Client: Which surface does my binder cover on the molybdopterin synthase sulfur carrier subunit from a Thermanaeromonas species?

Target: MEVKVSTILDLAQFLGTSELTVSVPAKATVMNVLEAVRELTGRDVREKIIAPETGDLKSFIRVFVEGRDVRFLQGLATPVNPGDTVLILPPAAGG

Starting binder: SERERRYEELKEDRKNLYKLLLGYIGEYRISIKQNDPKSKRKFRKIVKLLIRALKETDEMLEELEQ

Backbone model:
Amino acid sequence: MEVKVSTILDLAQFLGTSELTVSVPAKATVMNVLEAVRELTGRDVREKIIAPETGDLKSFIRVFVEGRDVRFLQGLATPVNPGDTVLILPPAAGG
Amino acid sequence: SERERRYEELKEDRKNLYKLLLGYIGEYRISIKQNDPKSKRKFRKIVKLLIRALKETDEMLEELEQ
């Protein structure tokens, strides 16, 4: 199934794009989407957004699935559906 | 207790969310000054999304404080 990944600022620069579409298995989670981004682009966004010591999202990173903050859902284990958009927000200094 | 841990985690999360909101409000203000319509639209949507997430966090905190 196809899922859209959207980002901005330093993460878009890291990926070379602000938007991309990835293919994931049925019953995929946010983590599977992140794995698919690395497979497609050769760039591992997980390095930027996951704390290696905990395996959880870094505190200054937000991930939304269809406008819902995954911290109110199942975190990286949050399921995705066909055509969903996963939005990843890096920190922003505002100038 | 688990309720106390949940409360403290949510309060810390609210602090981080608020900082992120302020950062994106700043980016939105910059995009207005630069009169960049793509950036204005994108940052405005992000700010609205973060405000909604902050309101949801506050509702959960209120439930835990009763």
């Amino acid at each position: 199934m196809e899922v859209k990944v959207s980002t901005i600022l330093d993460l878009a620069q890291f990926l070379g794009t602000s938007e991309l579409t990835v293919s994931v298995p049925a019953k995929a989670t946010v983590m599977n989407v992140l794995e698919a981004v690395r497979e497609l682009t050769g760039r591992d966004v997980r390095e930027k957004i996951i704390a290696p010591e905990t395996g959880d999202l870094k505190s200054f990173i937000r991930v939304f699935v269809e406008g819902r903050d995954v911290r109110f859902l199942q975190g990286l284990a949050t399921p995705v559906n066909p055509g969903d958009t996963v939005l990843i927000l890096p920190p922003a200094a505002g100038g | 207790s688990e309720r106390e841990r949940r409360y403290e985690e949510l309060k810390e999360d609210r602090k981080n969310l608020y900082k992120l909101l302020l950062g994106y409000i700043g980016e939105y203000r910059i995009s207005i000054k630069q009169n960049d319509p793509k950036s204005k639209r994108k940052f405005r949507k992000i700010v609205k999304l973060l405000i909604r997430a902050l309101k949801e966090t506050d509702e959960m905190l209120e439930e835990l404080e009763q």

Consultant: Its two helices lie across the target's Ile8 and Leu9 loop, a strand surface bearing Arg62, Phe64 and Leu89, a helix carrying Arg71 and Phe72, and the tail from Pro90 onward. All structures and outcomes here come from computation, with no affinity measured. Each step is compared with the best design so far, the reference.

Client: What does Glu27Ser do? The binder's Glu27 rests on the target's Gly94 and hydrogen-bonds to its backbone.

Consultant: Predicted binding is reduced. Serine only grazes the target's Ala92 and is probably too short to hold the tail. Glu27 stays.

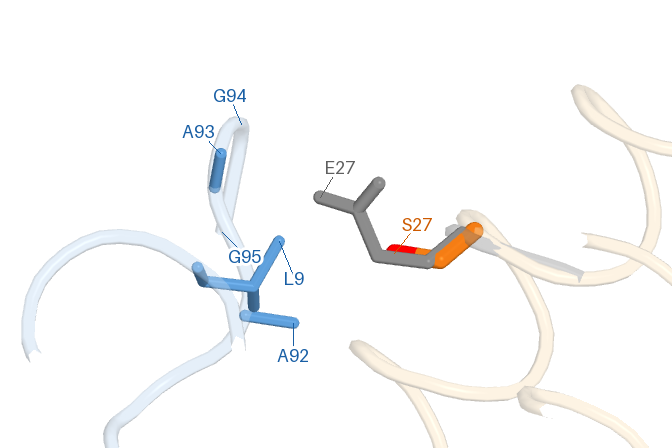
Glu27Ser near the target's Ala92 to Gly95, with the old side chain gray, the new one orange and target residues blue. The close-ups each come from a single predicted structure, whose polar contacts are dashed; only those that persist from model to model count as bonds in the text.

Client: And Leu20Phe + Tyr24Arg + Glu56Asp? Leu20 touches the target's Arg62 and Pro91, and Glu56 its Phe72. Tyr24 lies against the target's Ile8, Leu9, Leu89 and Ala92, hydrogen-bonding to the Pro90 backbone.

Consultant: This comes out far behind in the prediction, with no reliable placement of the binder. Putting a charge into Tyr24's hydrophobic surroundings is one plausible cause.

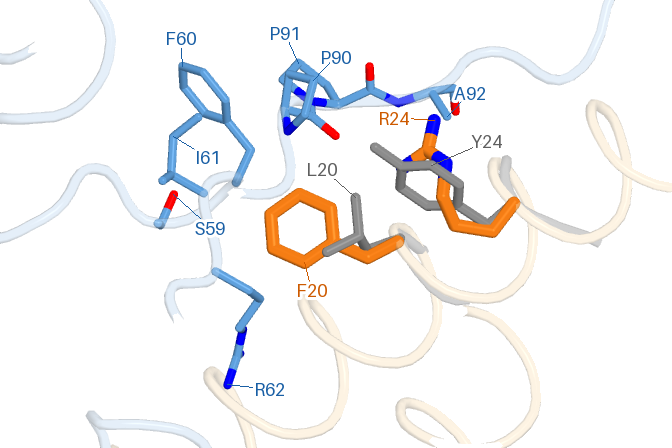
Leu20Phe + Tyr24Arg overlaid on the reference pose, near the target's Arg62, Pro90 and Pro91.

Client: How about Tyr24Ile + Leu49Trp + Thr57Phe? Besides that tyrosine, this replaces Leu49, on the target's Phe64 and Gly67, and Thr57, which skims its Phe72.

Consultant: The set is predicted to be very damaging. Trp49 adds the target's Glu66, Thr85 and Leu87, and Phe57 settles on Phe72, but Ile24 keeps only Ile8. The gains apparently cannot replace the tyrosine's contacts.

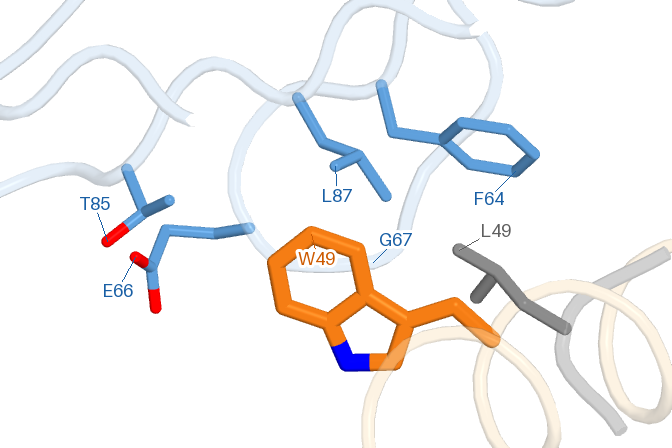
Leu49Trp beside the target's Phe64, Glu66, Gly67, Thr85 and Leu87.

Client: What about Leu22Gln + Lys42Arg + Phe43Tyr? Leu22 has no lasting target contact. Lys42 touches the target's Ile8 and hydrogen-bonds to its Thr7 backbone, while Phe43 meets Ile8 and Leu9.

Consultant: Predicted binding is improved, making this the reference. Arg42 keeps lysine's contacts and adds a hydrogen bond to the target's Ser6. Tyr43 retains only Ile8, the binder's Ile46 leaves Ile8, and Gln22 stays clear of the target. Arginine's extra hydrogen-bond donors may help, though no edit is isolated.

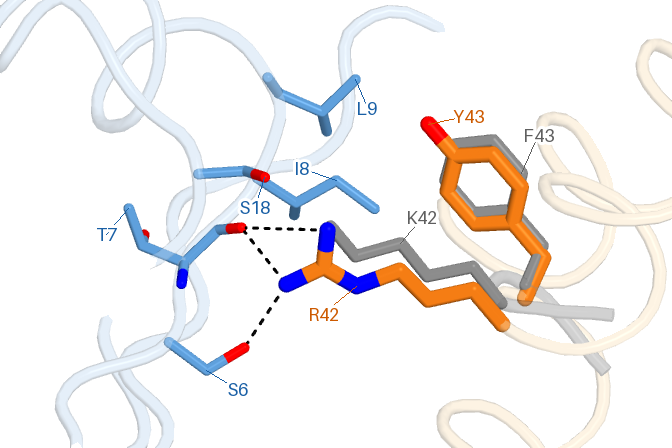
Lys42Arg + Phe43Tyr by the target's Ser6, Thr7, Ile8 and Leu9.

Client: Then Arg42Pro, at the residue linking to the target's Ser6, Thr7 and Ile8?

Consultant: It is expected to hurt. Proline still touches Ile8, and neighboring binder residues regain some packing, but both hydrogen bonds vanish. That loss, or proline straining the helix, could explain it.

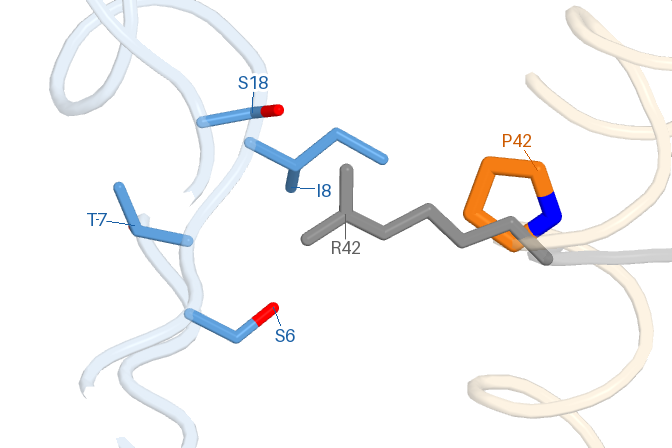
Arg42Pro near the target's Ser6, Thr7 and Ile8.

Client: How does Leu20Tyr + Arg42Glu + Ile46Val fare? Leu20 meets the target's Arg62 and Pro91, Arg42 its Ser6 to Ile8, and Ile46 its Leu89.

Consultant: Predicted binding is greatly reduced, and no dependable pose emerges. Crowding at 20, lost donors at 42 and thinner packing at 46 could each contribute.

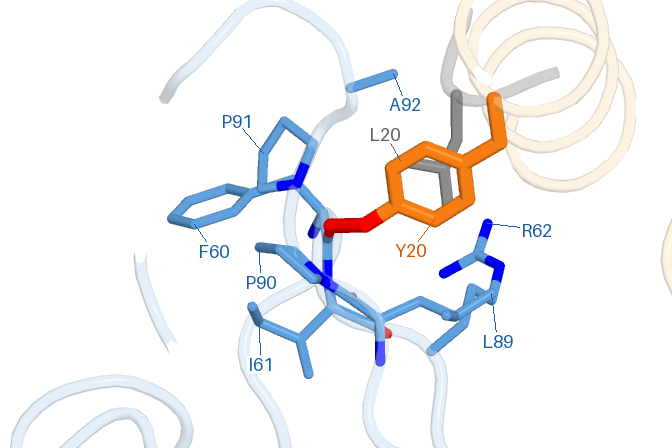
Leu20Tyr among the target's Phe60, Arg62, Leu89 and Pro91.

Client: And Tyr24Leu + Glu27Phe + Tyr43Gln? Tyr24 bridges the target's Ile8 loop and tail, Glu27 bonds to its Gly94, and Tyr43 touches its Ile8.

Consultant: The prediction puts it far behind, with the binder's position uncertain. Neither leucine nor phenylalanine offers a side-chain hydrogen bond, which may release the tail.

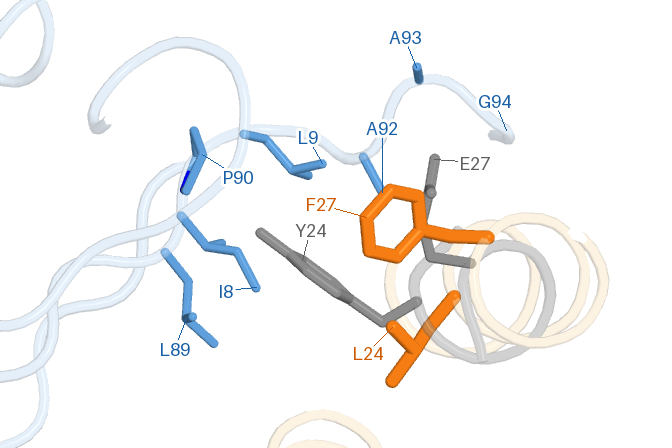
Tyr24Leu + Glu27Phe overlaid on the reference pose, by the target's Ile8, Pro90 and Gly94.

Client: What happens with Thr57Ala? The threonine makes only glancing contact with the target's Phe72.

Consultant: This comes out ahead in the prediction and becomes the reference. Ala57 sits against Phe72. A nonpolar side chain probably suits that ring better, and alanine also favors helices.

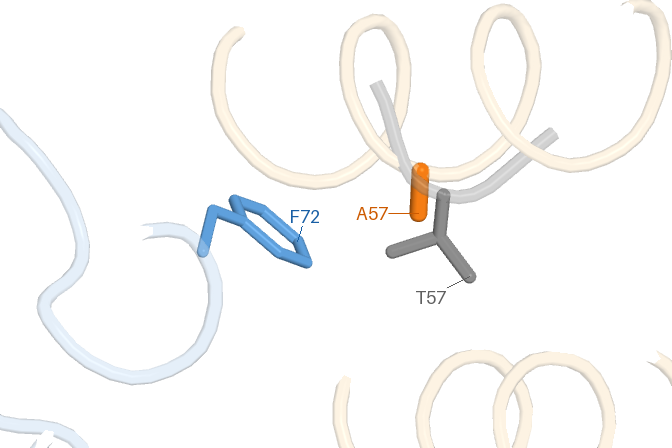
Thr57Ala next to the target's Phe72.

Client: What of Tyr24Leu + Arg42Gln + Tyr43Asp? All three old residues touch the target's Ile8. Tyr24 also holds the tail, and in this reference Arg42 hydrogen-bonds to the target's Ser18.

Consultant: Together they are expected to hurt badly, and the model finds no convincing arrangement. Losing two aromatic rings while placing a charge beside Ile8 plausibly undoes the hydrophobic packing.

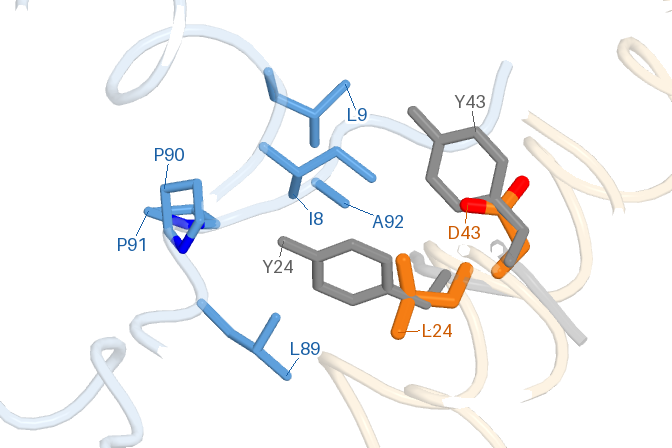
Tyr24Leu + Tyr43Asp overlaid on the reference pose, near the target's Ile8, Leu9 and Leu89.

Client: And Asn16Arg + Tyr24Trp + Glu27Leu? Asn16 now just brushes the target's Ser59, while Tyr24 and Glu27 bond to its Pro90 and Gly94 backbone.

Consultant: Predicted binding drops sharply. Arg16 bonds to the target's Ser59 backbone and meets Phe60, Trp24 keeps the tyrosine's packing partners, and Leu27 touches Ala92. Yet both hydrogen bonds to the tail disappear, and the binder's Leu50 leaves the target's Phe64. Packing alone may be insufficient along the tail.

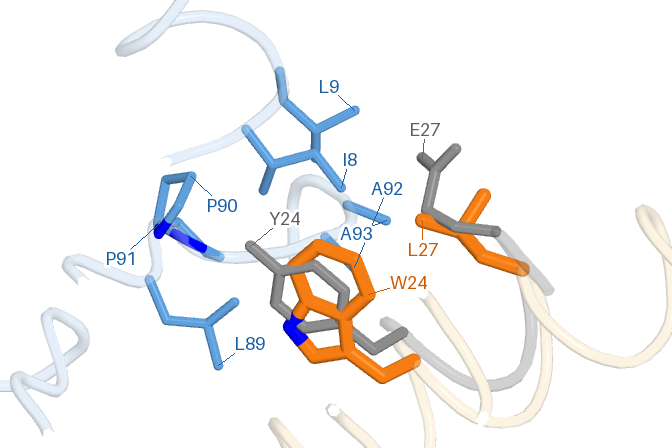
Tyr24Trp + Glu27Leu beside the target's Ile8, Leu89, Pro90 and Ala92.

Client: How about Leu20Val + Glu27Gln + Ala57Ile? The old residues touch the target's Arg62 and Pro91, its Gly94, and its Phe72, respectively.

Consultant: The combination is predicted to be advantageous and becomes the reference. Val20 shifts to the target's Phe60, and Gln27 bonds to its Ala93 backbone. Ile57 stays on Phe72, joined by the binder's Ala53, while Arg42 lets go of Ser18. Fuller coverage of Phe72 with a tail bond preserved may explain it, but the credit cannot be divided.

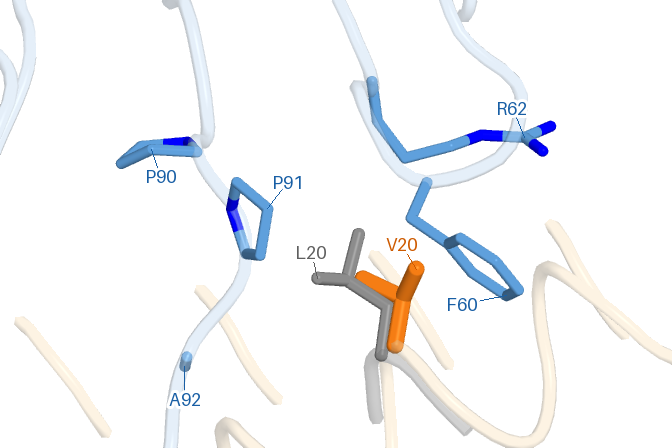
Leu20Val near the target's Phe60, Arg62 and Pro91.

Client: What does Tyr24Ile + Gly26Tyr + Ala53Ile do? Tyr24 spans the target's Ile8 loop and tail, Gly26 grazes its Gly94 and Gly95, and Ala53 meets its Phe72.

Consultant: It falls far behind in the prediction, without a trustworthy pose. Isoleucine cannot reproduce Tyr24's hydrogen bond, and the two enlarged side chains might crowd the interface.

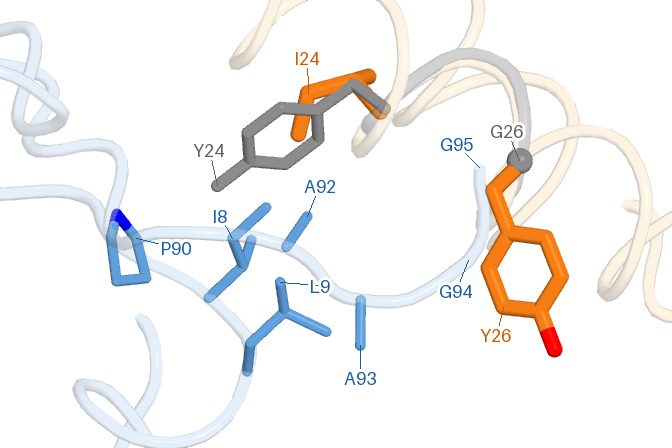
Tyr24Ile + Gly26Tyr overlaid on the reference pose, by the target's Ile8, Pro90, Gly94 and Gly95.

Client: And Asp13Glu + Gly23Ala + Arg42Glu? Asp13 forms salt bridges with the target's Arg62 and Arg71, Gly23 skims its tail, and Arg42 again bonds to Ser6 and Thr7 while touching Ile8.

Consultant: These are predicted to be severely damaging. Glu13 keeps both salt bridges and Ala23 meets the target's Ala92, but Glu42 holds no stable contact. That makes position 42 the likeliest cause, as glutamate cannot donate hydrogen bonds like arginine.

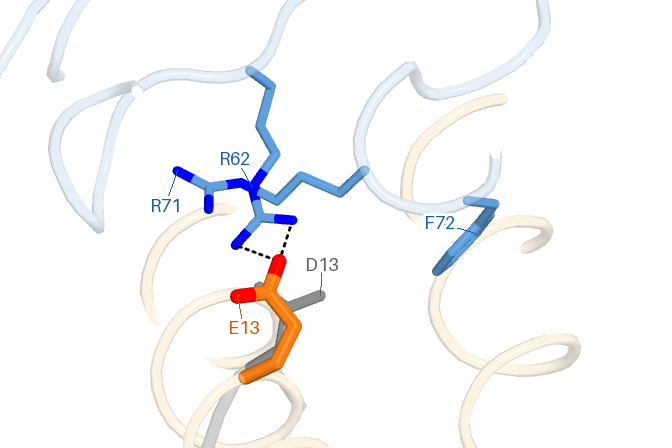
Asp13Glu facing the target's Arg62 and Arg71.

Client: What about Leu49Ile? The leucine lies on the target's Phe64 and Gly67.

Consultant: Predicted binding is essentially unchanged, so the reference stands. Isoleucine keeps Phe64 and loses Gly67, suggesting that hydrophobic contact with the ring matters more.

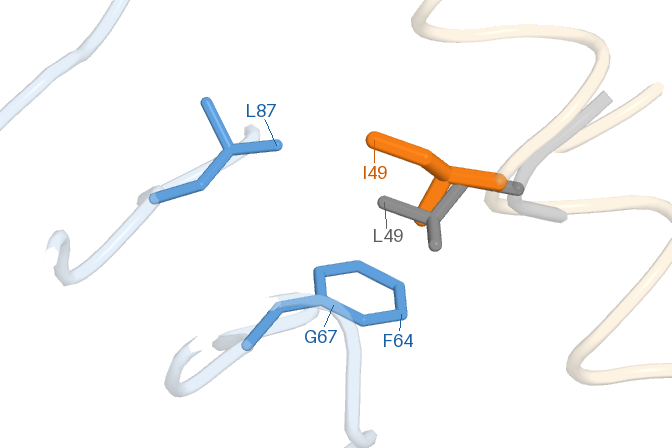
Leu49Ile by the target's Phe64, Gly67 and Leu87.

Client: And Ala53Gly, where alanine rests on the target's Phe72?

Consultant: It is predicted to be tolerated, without displacing the reference. Glycine hardly reaches Phe72, and the binder's Leu50 loses the target's Phe64 and Leu89. A new hydrogen bond from the binder's Arg52 to the target's Gly67 backbone may compensate.

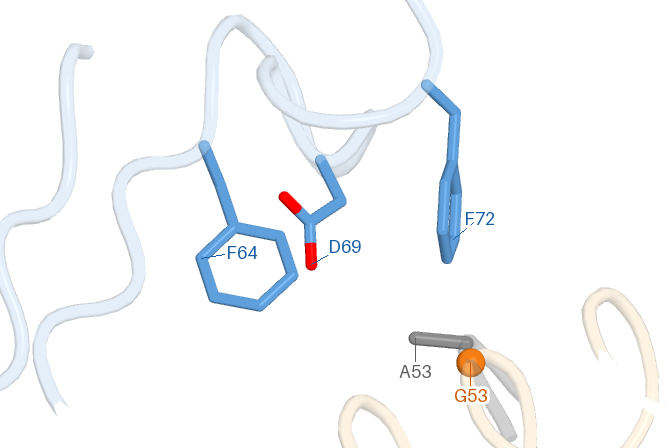
Ala53Gly near the target's Phe64, Asp69 and Phe72.

Client: How does Glu56His fare? Glu56 also leans on the target's Phe72.

Consultant: This edit alone is expected to hurt greatly, leaving no credible pose. The contacts do not explain so large an effect.

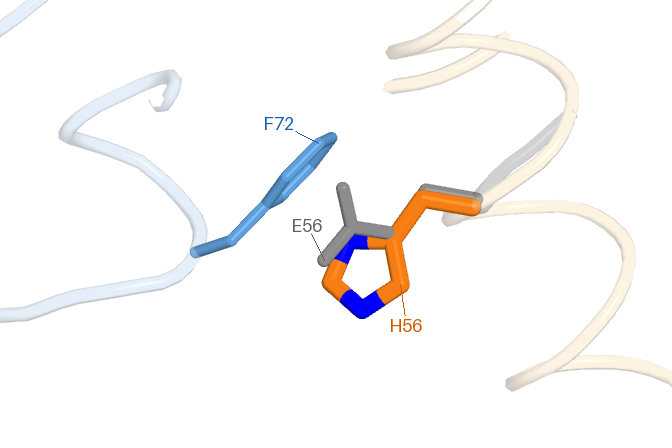
Glu56His overlaid on the reference pose, beside the target's Phe72.

Client: Which design is best overall?

Consultant: The one carrying Leu20Val + Leu22Gln + Glu27Gln + Lys42Arg + Phe43Tyr + Thr57Ile. It comes out far ahead of the start in the prediction, with a confidently modelled interface.

Final binder: SERERRYEELKEDRKNLYKVLQGYIGQYRISIKQNDPKSKRRYRKIVKLLIRALKEIDEMLEELEQ

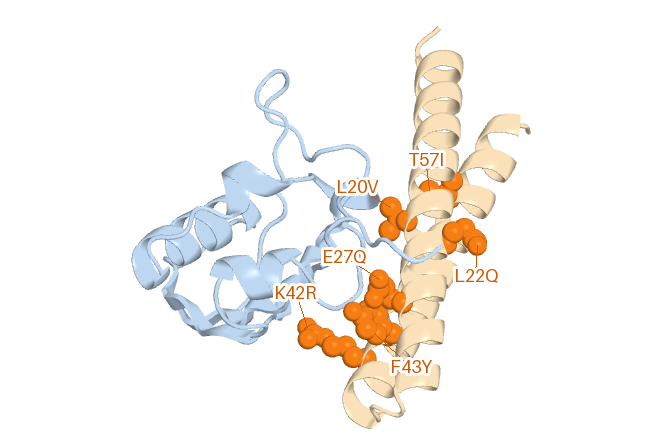
The whole final complex, with the target pale blue, the binder pale orange and side chains that differ from the start as orange spheres.

Client: So what does this target want from a binder?

Consultant: The predictions favor hydrophobic packing edged with hydrogen bonds. On the binder's first helix, they favor Tyr24, covering the target's Ile8, Leu9 and Leu89 while bonding to Pro90. Every variant replacing it falls far behind, though always with other edits present. Position 27 seems to want a long polar side chain reaching the tail backbone. Val20 meets the target's Phe60, and an acid at 13 pairs with its Arg62 and Arg71.

On the second helix, they favor Arg42 for the target's Ser6 and Thr7, an aromatic at 43 for its Ile8, and aliphatic residues at 46, 49 and 50 over its Leu89 and Phe64. Around the target's Phe72, they favor Glu56 and a nonpolar residue at 57, alongside Met60, while 53 accepts alanine or glycine.

They argue against Ser27, Pro42 and His56, each damaging alone in the predictions. Less certainly, since these appear only in combinations, they disfavor aromatics at 20, hydrophobic residues at 27, glutamate or glutamine at 42, and glutamine or aspartate at 43.